# Designing a nanobody against SKA complex subunit 1

The target is SKA complex subunit 1 from Neognathae birds.

Target sequence: MKGRLTYDQINAVVQEINKAVVGKYKIMYQPLKSMSVPARNLYHRFMEEENKDTRGVFFIVEADIKEFTQLKLDKRFHSILNILRHCQRLREVRSSKLIRYVIC

Starting nanobody, numbered sequentially along the chain: EVQLVESGGGLVQAGGSLRLSCAASGFTYSLFTMTWYRQAPGKEREWVAAILNDDGTRYADSVKGRFTISRDNSKNTVYLQMNSLKPEDTAVYYCNVRELLRDLGAERYWGQGTQVTVSS

Co-folded model of the target and the binder:
């Protein structure tokens, strides 16, 4: 039964992605003066990743998943990500340098 | 379901002030933004200011220093204090909520808008 995904495996990834979005946006909205150096570095990356099309949505990139979760970005993870895209929980927005996962 | 009611628009002279309100009800949580947008006739809708839950704020460059977004959690009401108003601030102002659900769903809600007219 290699490669078969359970409902519990999918839900676990959903919870971790939710945690990553929350972690990112809590930092992104903090007053800059109150941030630690690591938080300010993340904040600057988040600002560089924003564009006019991302205001008004929640989005993350792969670096956010690495930063805020313990998920392994392996074949199983990418299979689950594809399911979430197919079920319209995520929308993939590609640019020349960056893939953004927009929460639908 | 989330319901949004804007108020506080009107006619004001340039240099004047207005305070917009957006009353929101029906949230469950976990993470949400409340955002003011505006749209002048013949123009695209423009992002103005946003507040995350009850913490941080962000502003468009065109309004920084003049507008202040704030929230009263006890009333689930967001305010936009607009000072030093200019004729170019004339627009319909819309309140928007974007909510992240626990199952990674995202909901978007709009109010009907309130007119702000700034005369010179």
């Amino acid at each position: 039964m290699k490669g078969r995904l359970t409902y519990d495996q999918i839900n676990a990834v959903v919870q971790e992605i939710n945690k990553a979005v929350v972690g990112k946006y809590k930092i992104m909205y903090q007053p800059l003066k109150s941030m630690s150096v690591p938080a300010r570095n993340l904040y600057h990356r988040f600002m560089e990743e924003e564009n006019k099309d991302t205001r008004g949505v929640f989005f993350i990139v792969e670096a956010d998943i690495k930063e805020f979760t313990q998920l392994k970005l392996d074949k199983r993870f990418h299979s689950i990500l594809n399911i979430l895209r197919h079920c319209q929980r995520l929308r993939e927005v590609r640019s020349s340098k960056l893939i953004r996962y927009v929460i639908c | 379901e989330v319901q949004l009611v804007e108020s506080g628009g009107g006619l004001v002279q340039a240099g004047g002030s207005l305070r917009l309100s957006c009353a929101a009800s029906g949230f469950t949580y976990s993470l949400f933004t409340m955002t003011w947008y505006r749209q002048a006739p013949g123009k695209e809708r423009e992002w103005v200011a946003a507040i995350l839950n009850d913490d941080g704020t962000r502003y468009a460059d065109s309004v920084k220093g003049r507008f202040t977004i704030s929230r009263d959690n006890s009333k689930n009401t967001v305010y936009l204090q607009m000072n030093s108003l200019k004729p170019e601030d004339t627009a319909v102002y819309y309140c928007n909520v974007r909510e992240l659900l626990r199952d990674l769903g995202a909901e978007r809600y709009w109010g009907q808008g309130t007119q702000v007219t700034v005369s010179s």

All structures and binding outcomes here are computational predictions, and none has been measured.

## Leucine in place of Arg58

Q: What happens with leucine in place of the binder's Arg58, in CDR2?

A: The modelled interface deteriorates sharply, and the starting design remains the template. Arg58 lies against the target's Tyr29 and Met47 and forms a salt bridge with Glu50, despite the like charge of Arg55 nearby. The mutant cannot be placed reliably, which suggests that arginine's reach and charge matter here.

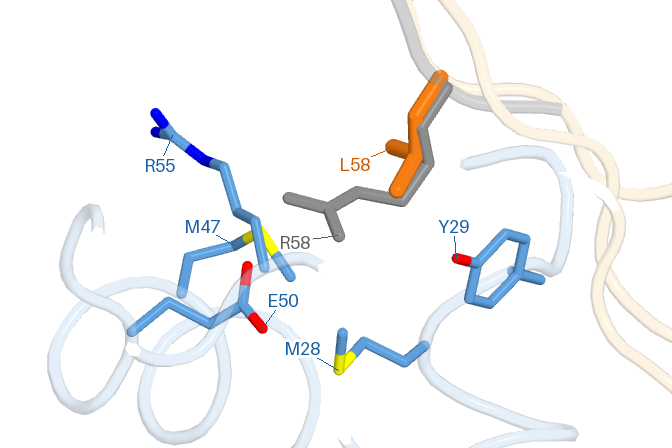
Leucine (orange) in place of Arg58 (gray), laid onto the earlier pose, with target Met28, Tyr29, Met47, Glu50 and Arg55 in blue. In every panel, a dashed line is a polar contact in that particular model; the text counts only contacts that most of the models share.

## Valine in place of Leu100

Q: How does valine in place of Leu100, in CDR3, fare?

A: There is a large deterioration in the modelled interface, so the change is dropped. Leu100 rests on a hydrophobic patch formed by the target's Val21, Phe58 and Ile103. The mutant has no dependable pose, perhaps because the shorter valine cannot fill that patch.

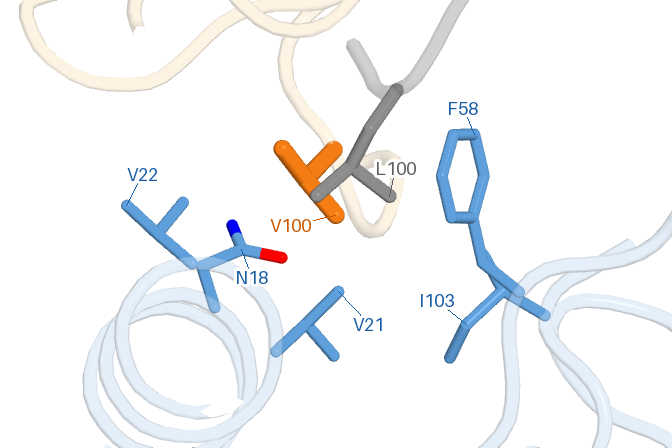
Valine in place of Leu100, with target Val21, Phe58 and Ile103.

## Threonine in place of Asp103

Q: What about threonine in place of CDR3's Asp103?

A: The modelled interface improves, and this mutant becomes the template. Aspartate makes a salt bridge and a backbone hydrogen bond with the target's Arg89, whereas threonine only grazes Val14, Asn18 and Arg89. The binder's Arg102 gains a backbone hydrogen bond to target Asn18, while two neighbors lose some packing. These contacts do not clearly explain the gain, but the salt bridge appears dispensable.

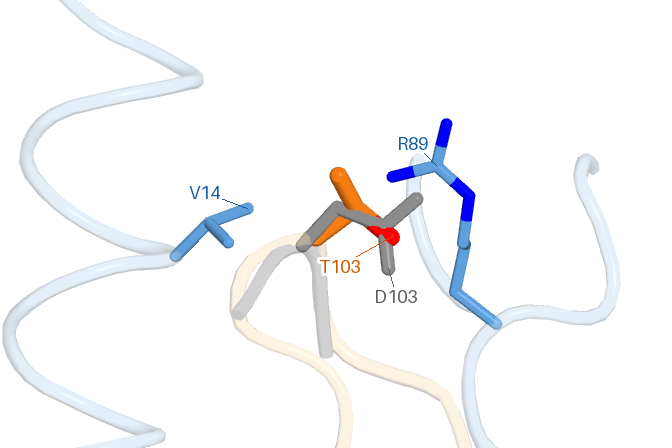
Threonine in place of Asp103, with target Val14 and Arg89.

## Phenylalanine in place of Leu31

Q: What does phenylalanine in place of Leu31 do in CDR1?

A: It improves the modelled interface and is carried forward. In the template, leucine packs only against the target's Val22, while the ring also reaches Tyr25, Lys26 and Phe58. Broader coverage of this helix and the adjoining strand probably outweighs the hydrogen bonds lost from binder Arg98 and Arg102.

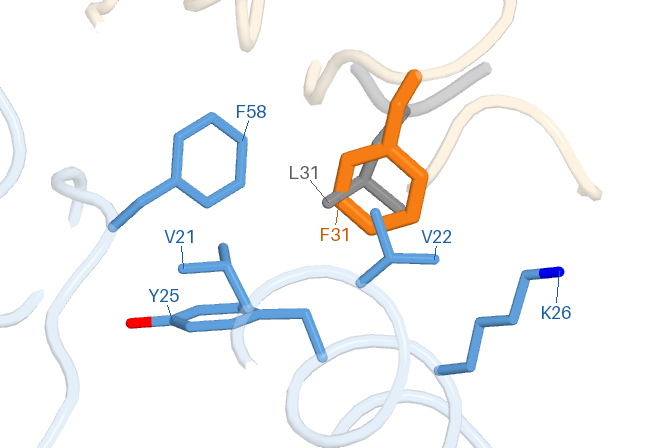
Phenylalanine in place of Leu31, with target Val22, Tyr25, Lys26 and Phe58.

## Valine in place of Leu52

Q: What follows from valine in place of CDR2's Leu52?

A: The modelled interface deteriorates greatly, and leucine stays. Leucine spans the target's Lys26 and Tyr29, but valine reaches only Tyr29. The binder's Thr33 and Arg58 also lose packing. New hydrogen bonds from binder Thr57 and Arg98 apparently cannot make up for the looser fit.

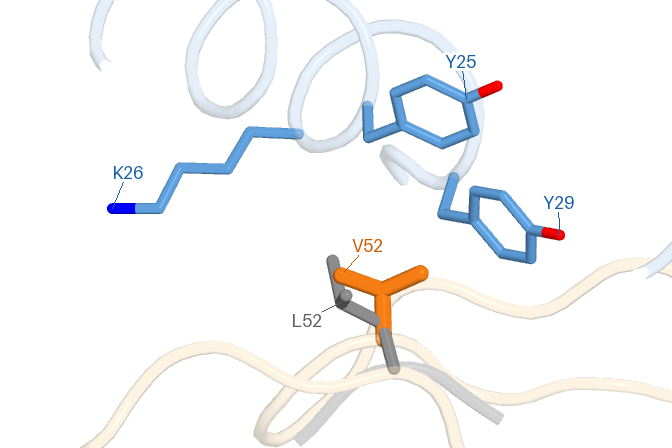
Valine in place of Leu52, with target Tyr25, Lys26 and Tyr29.

## Glutamate in place of Phe32, serine in place of Arg98

Q: What if glutamate replaces Phe32 in CDR1 and serine replaces Arg98 in CDR3?

A: The pair causes a steep deterioration of the modelled interface and is discarded. Phe32 only brushes the target's Phe58, while Arg98 covers Val57 and Phe58 and hydrogen-bonds to the Ile103 backbone. Neither replacement keeps a steady contact. The pose shifts, taking binder Phe31 away from target Tyr25, Lys26 and Phe58. Lost cover over Phe58 is a plausible cause, but the two changes cannot be separated.

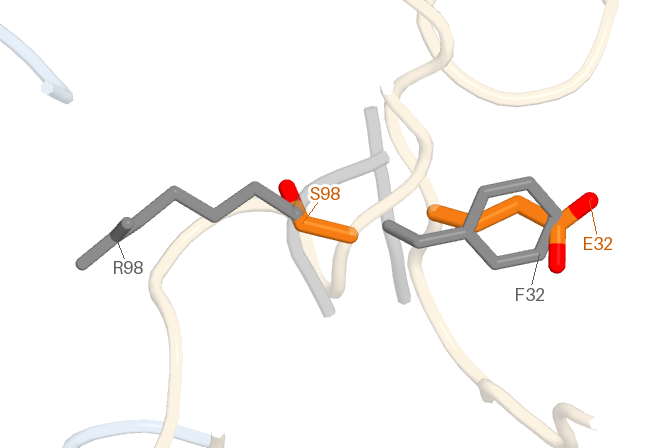
Serine in place of Arg98 and glutamate in place of Phe32, with the old binder laid onto the new pose and no target residue close enough to draw.

## Proline in place of Leu104

Q: How does the design respond to proline in place of CDR3's Leu104?

A: The modelled interface deteriorates, so the template stands. Leucine nestles against the target's Val14, Ile17 and Ile103. Proline meets Leu84 and Cys87 instead, in a shifted pose where binder Thr33 and Ala50 lose target Tyr29. Its short, rigid ring may reshape the loop and disturb distant contacts.

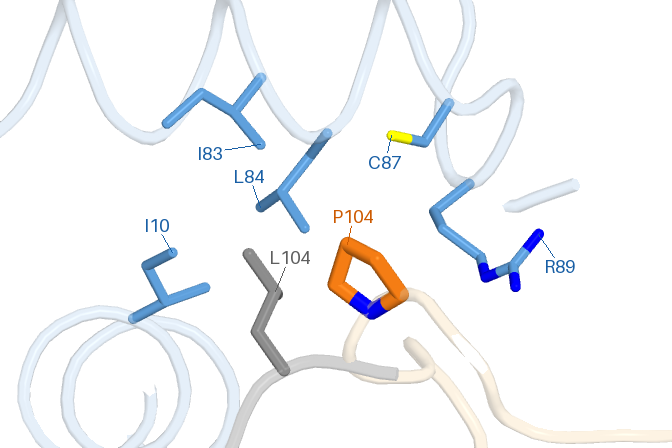
Proline in place of Leu104, with the old binder laid onto the new pose, near target Leu84, Cys87 and Arg89.

## Tyrosine in place of Phe31, leucine in place of Ala106

Q: What comes of tyrosine in place of Phe31 together with leucine in place of CDR3's Ala106?

A: The modelled interface deteriorates severely, and neither change is kept. Phe31 sits among the target's Val22, Tyr25, Lys26 and Phe58. Ala106 touches target Ile103 and shares a backbone hydrogen bond with Cys104. No reliable pose emerges for the mutant, and either the added hydroxyl or the added bulk could be responsible.

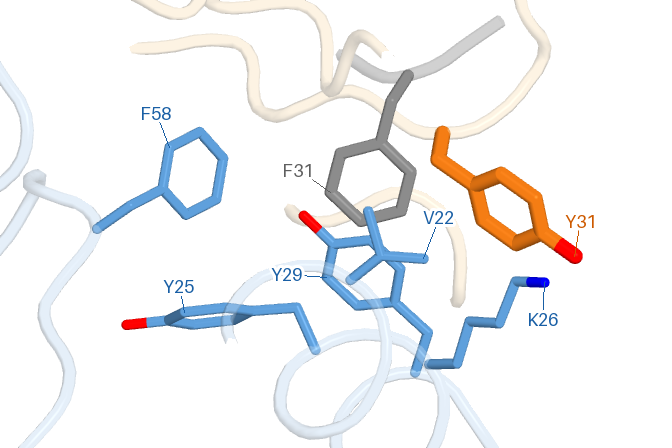
Tyrosine in place of Phe31, with target Val22, Tyr25, Lys26 and Phe58.

## Tryptophan in place of Thr33

Q: What is the effect of tryptophan in place of CDR1's Thr33?

A: A large deterioration of the modelled interface follows, and threonine stays. Threonine contacts the target's Tyr29 and Phe58. Tryptophan keeps both and adds Tyr25, Gly56 and Val57, so the contacts alone do not explain the loss. The large ring may crowd a space suited to a compact side chain.

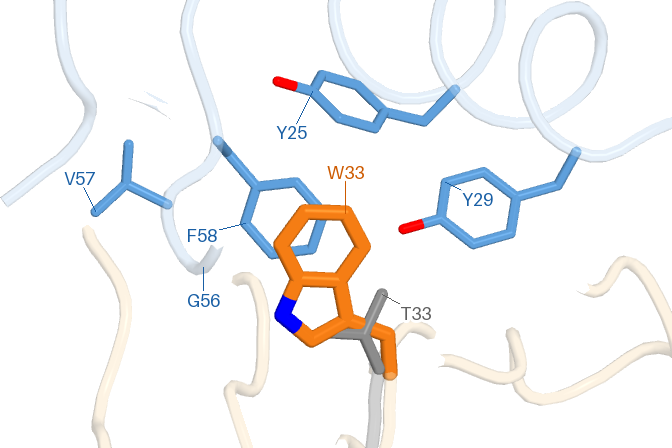
Tryptophan in place of Thr33, with target Tyr25, Tyr29, Gly56, Val57 and Phe58.

## Tyrosines in place of Phe31 and Leu100

Q: And with tyrosine in place of both Phe31 and Leu100?

A: The modelled interface deteriorates sharply, leaving the template as it is. Both original residues press on the target's Phe58, with Leu100 also touching Val21, and the mutant finds no trustworthy pose. Polar hydroxyls may suit this hydrophobic surface poorly. Tyr31 is common to this mutant and the one with Leu106, which makes it a suspect, but it is not tested alone.

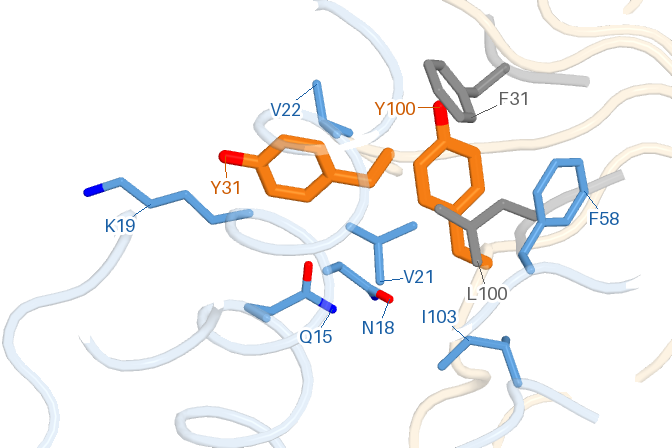
Tyrosines in place of Leu100 and Phe31, with target Asn18, Val21, Val22 and Phe58.

## Serine in place of Tyr29, methionine in place of Glu99

Q: What happens with serine in place of the binder's own Tyr29, in CDR1, and methionine in place of Glu99, in CDR3?

A: The modelled interface improves, and both changes join the template. Neither tyrosine nor serine contacts the target steadily, and glutamate and methionine both just skim its Phe58. The contacts leave the gain unexplained, and neither change can be credited alone.

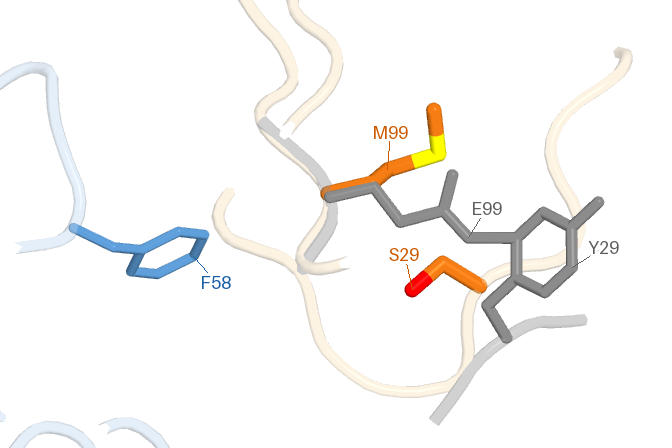
Methionine in place of Glu99 and serine in place of Tyr29, with target Phe58.

## Leucine in place of Gly105

Q: How does leucine in place of CDR3's Gly105 turn out?

A: The modelled interface is about the same, so glycine stays. Glycine lightly touches the target's Ile103 and Cys104, while leucine leans on Arg89. There seems to be room for a side chain, but little benefit from this one.

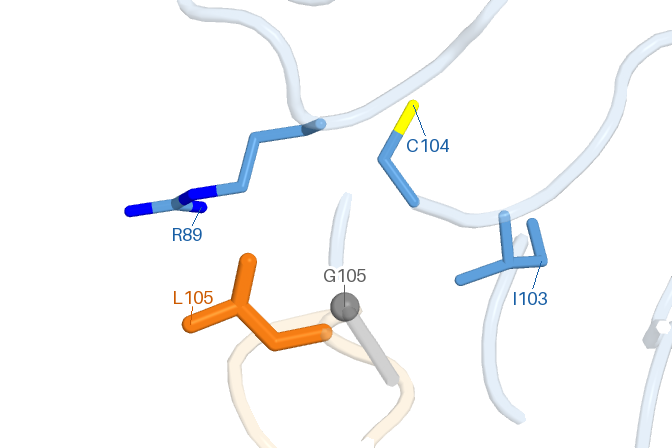
Leucine in place of Gly105, with target Arg89, Ile103 and Cys104.

## Valine in place of Thr33, isoleucine in place of Arg98

Q: What about valine in place of Thr33 with isoleucine in place of Arg98?

A: Together they improve the modelled interface and make the new template. Valine, shaped like threonine but nonpolar, keeps the target's Tyr29 and Phe58. Isoleucine keeps Val57 and Phe58 but gives up arginine's packing and hydrogen bond at Gly56, whose backbone now bonds to binder Arg108. More hydrophobic cover around Phe58 may help, though each change's share is unknown.

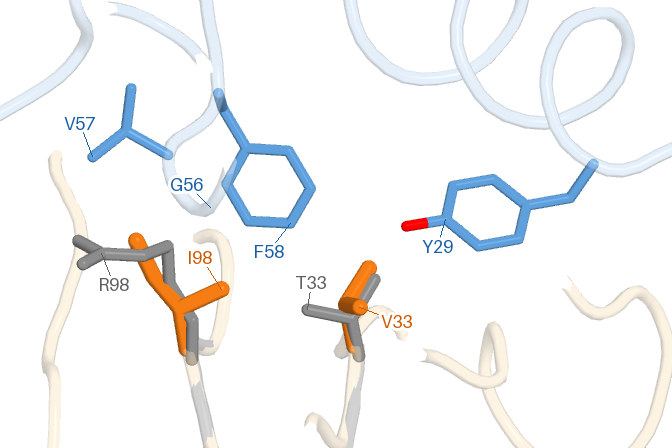
Isoleucine in place of Arg98 and valine in place of Thr33, with target Tyr29, Gly56, Val57 and Phe58.

## Methionine in place of Ala106

Q: What does methionine in place of Ala106 do?

A: It leaves the modelled interface essentially unchanged and is not adopted. Methionine preserves alanine's contact with target Ile103 and its backbone bond to Cys104, and also reaches Val57 and Phe58. This tolerance suggests that size alone is a weak explanation for the earlier loss with Leu106 and Tyr31.

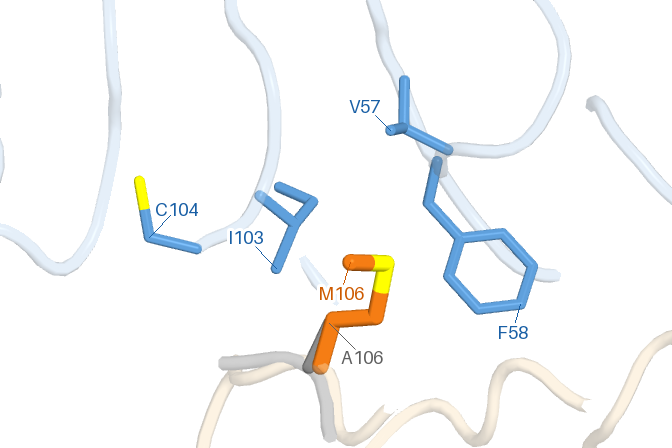
Methionine in place of Ala106, with target Val57, Phe58, Ile103 and Cys104.

## Proline in place of Thr57, arginine in place of Ile98

Q: What results from proline in place of CDR2's Thr57 and arginine in place of Ile98?

A: The modelled interface deteriorates, and both changes are dropped. Threonine's faint contact with target Tyr29 disappears. Arginine retains isoleucine's contacts with target Val57 and Phe58, adds Gly56 and hydrogen-bonds to the Arg55 backbone. Proline may strain CDR2, or the charge may suit this patch less well, and the pairing leaves both possibilities open.

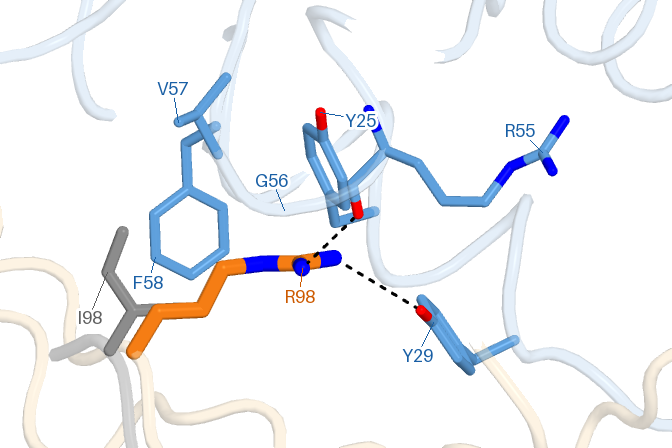
Arginine in place of Ile98, with target Arg55, Gly56, Val57 and Phe58.

## Alanine in place of Ile51

Q: How does alanine in place of CDR2's Ile51 fare?

A: The modelled interface holds about steady, and isoleucine stays. Both residues make only glancing contact with the target's Tyr29, so this side chain probably contributes little to the interface.

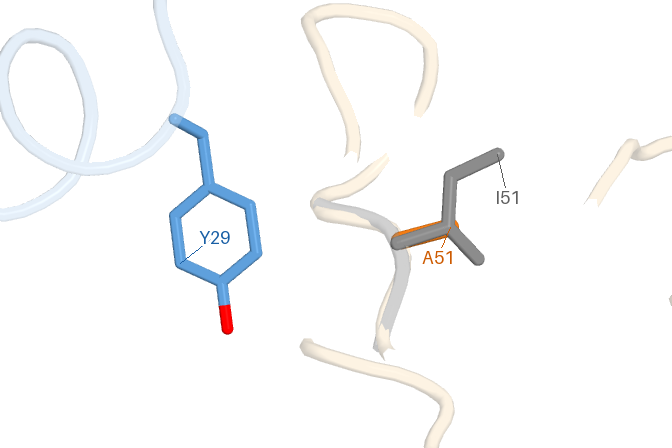
Alanine in place of Ile51, with target Tyr29.

## The final design

The best design carries Ser29, Phe31, Val33, Ile98, Met99 and Thr103. Its modelled interface is confidently predicted and greatly improved over the start.

Final sequence: EVQLVESGGGLVQAGGSLRLSCAASGFTSSFFVMTWYRQAPGKEREWVAAILNDDGTRYADSVKGRFTISRDNSKNTVYLQMNSLKPEDTAVYYCNVIMLLRTLGAERYWGQGTQVTVSS

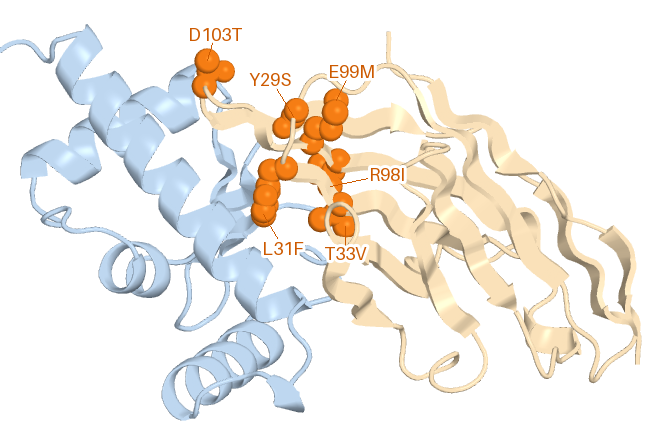
The final complex, with the target pale blue, the binder pale orange and the side chains that differ from the start as orange spheres.

## What this target wants from a binder

The predictions favor well-fitted hydrophobic side chains around the target's Phe58 and the helix running from Val14 to Tyr29. On the binder, that means phenylalanine at 31, a compact residue at 33, and leucines at 52, 100 and 104. Valine at 33 and isoleucine at 98 are favored as a pair.

Among polar contacts, the predictions favor keeping binder Arg58, which pairs with target Glu50, and threonine over aspartate at 103. The final model also uses CDR3 hydrogen bonds to target Asn18, Gly56, Arg89 and Cys104. Binder positions 51, 105 and 106 tolerate alanine, leucine and methionine respectively, without gain.

The predictions argue against shortening binder Leu52 or Leu100 to valine, and against leucine at 58, tryptophan at 33 or proline at 104. Tyrosine at 31 or 100, glutamate at 32, serine at 98 and proline at 57 call for caution, though each appears only in a double mutant.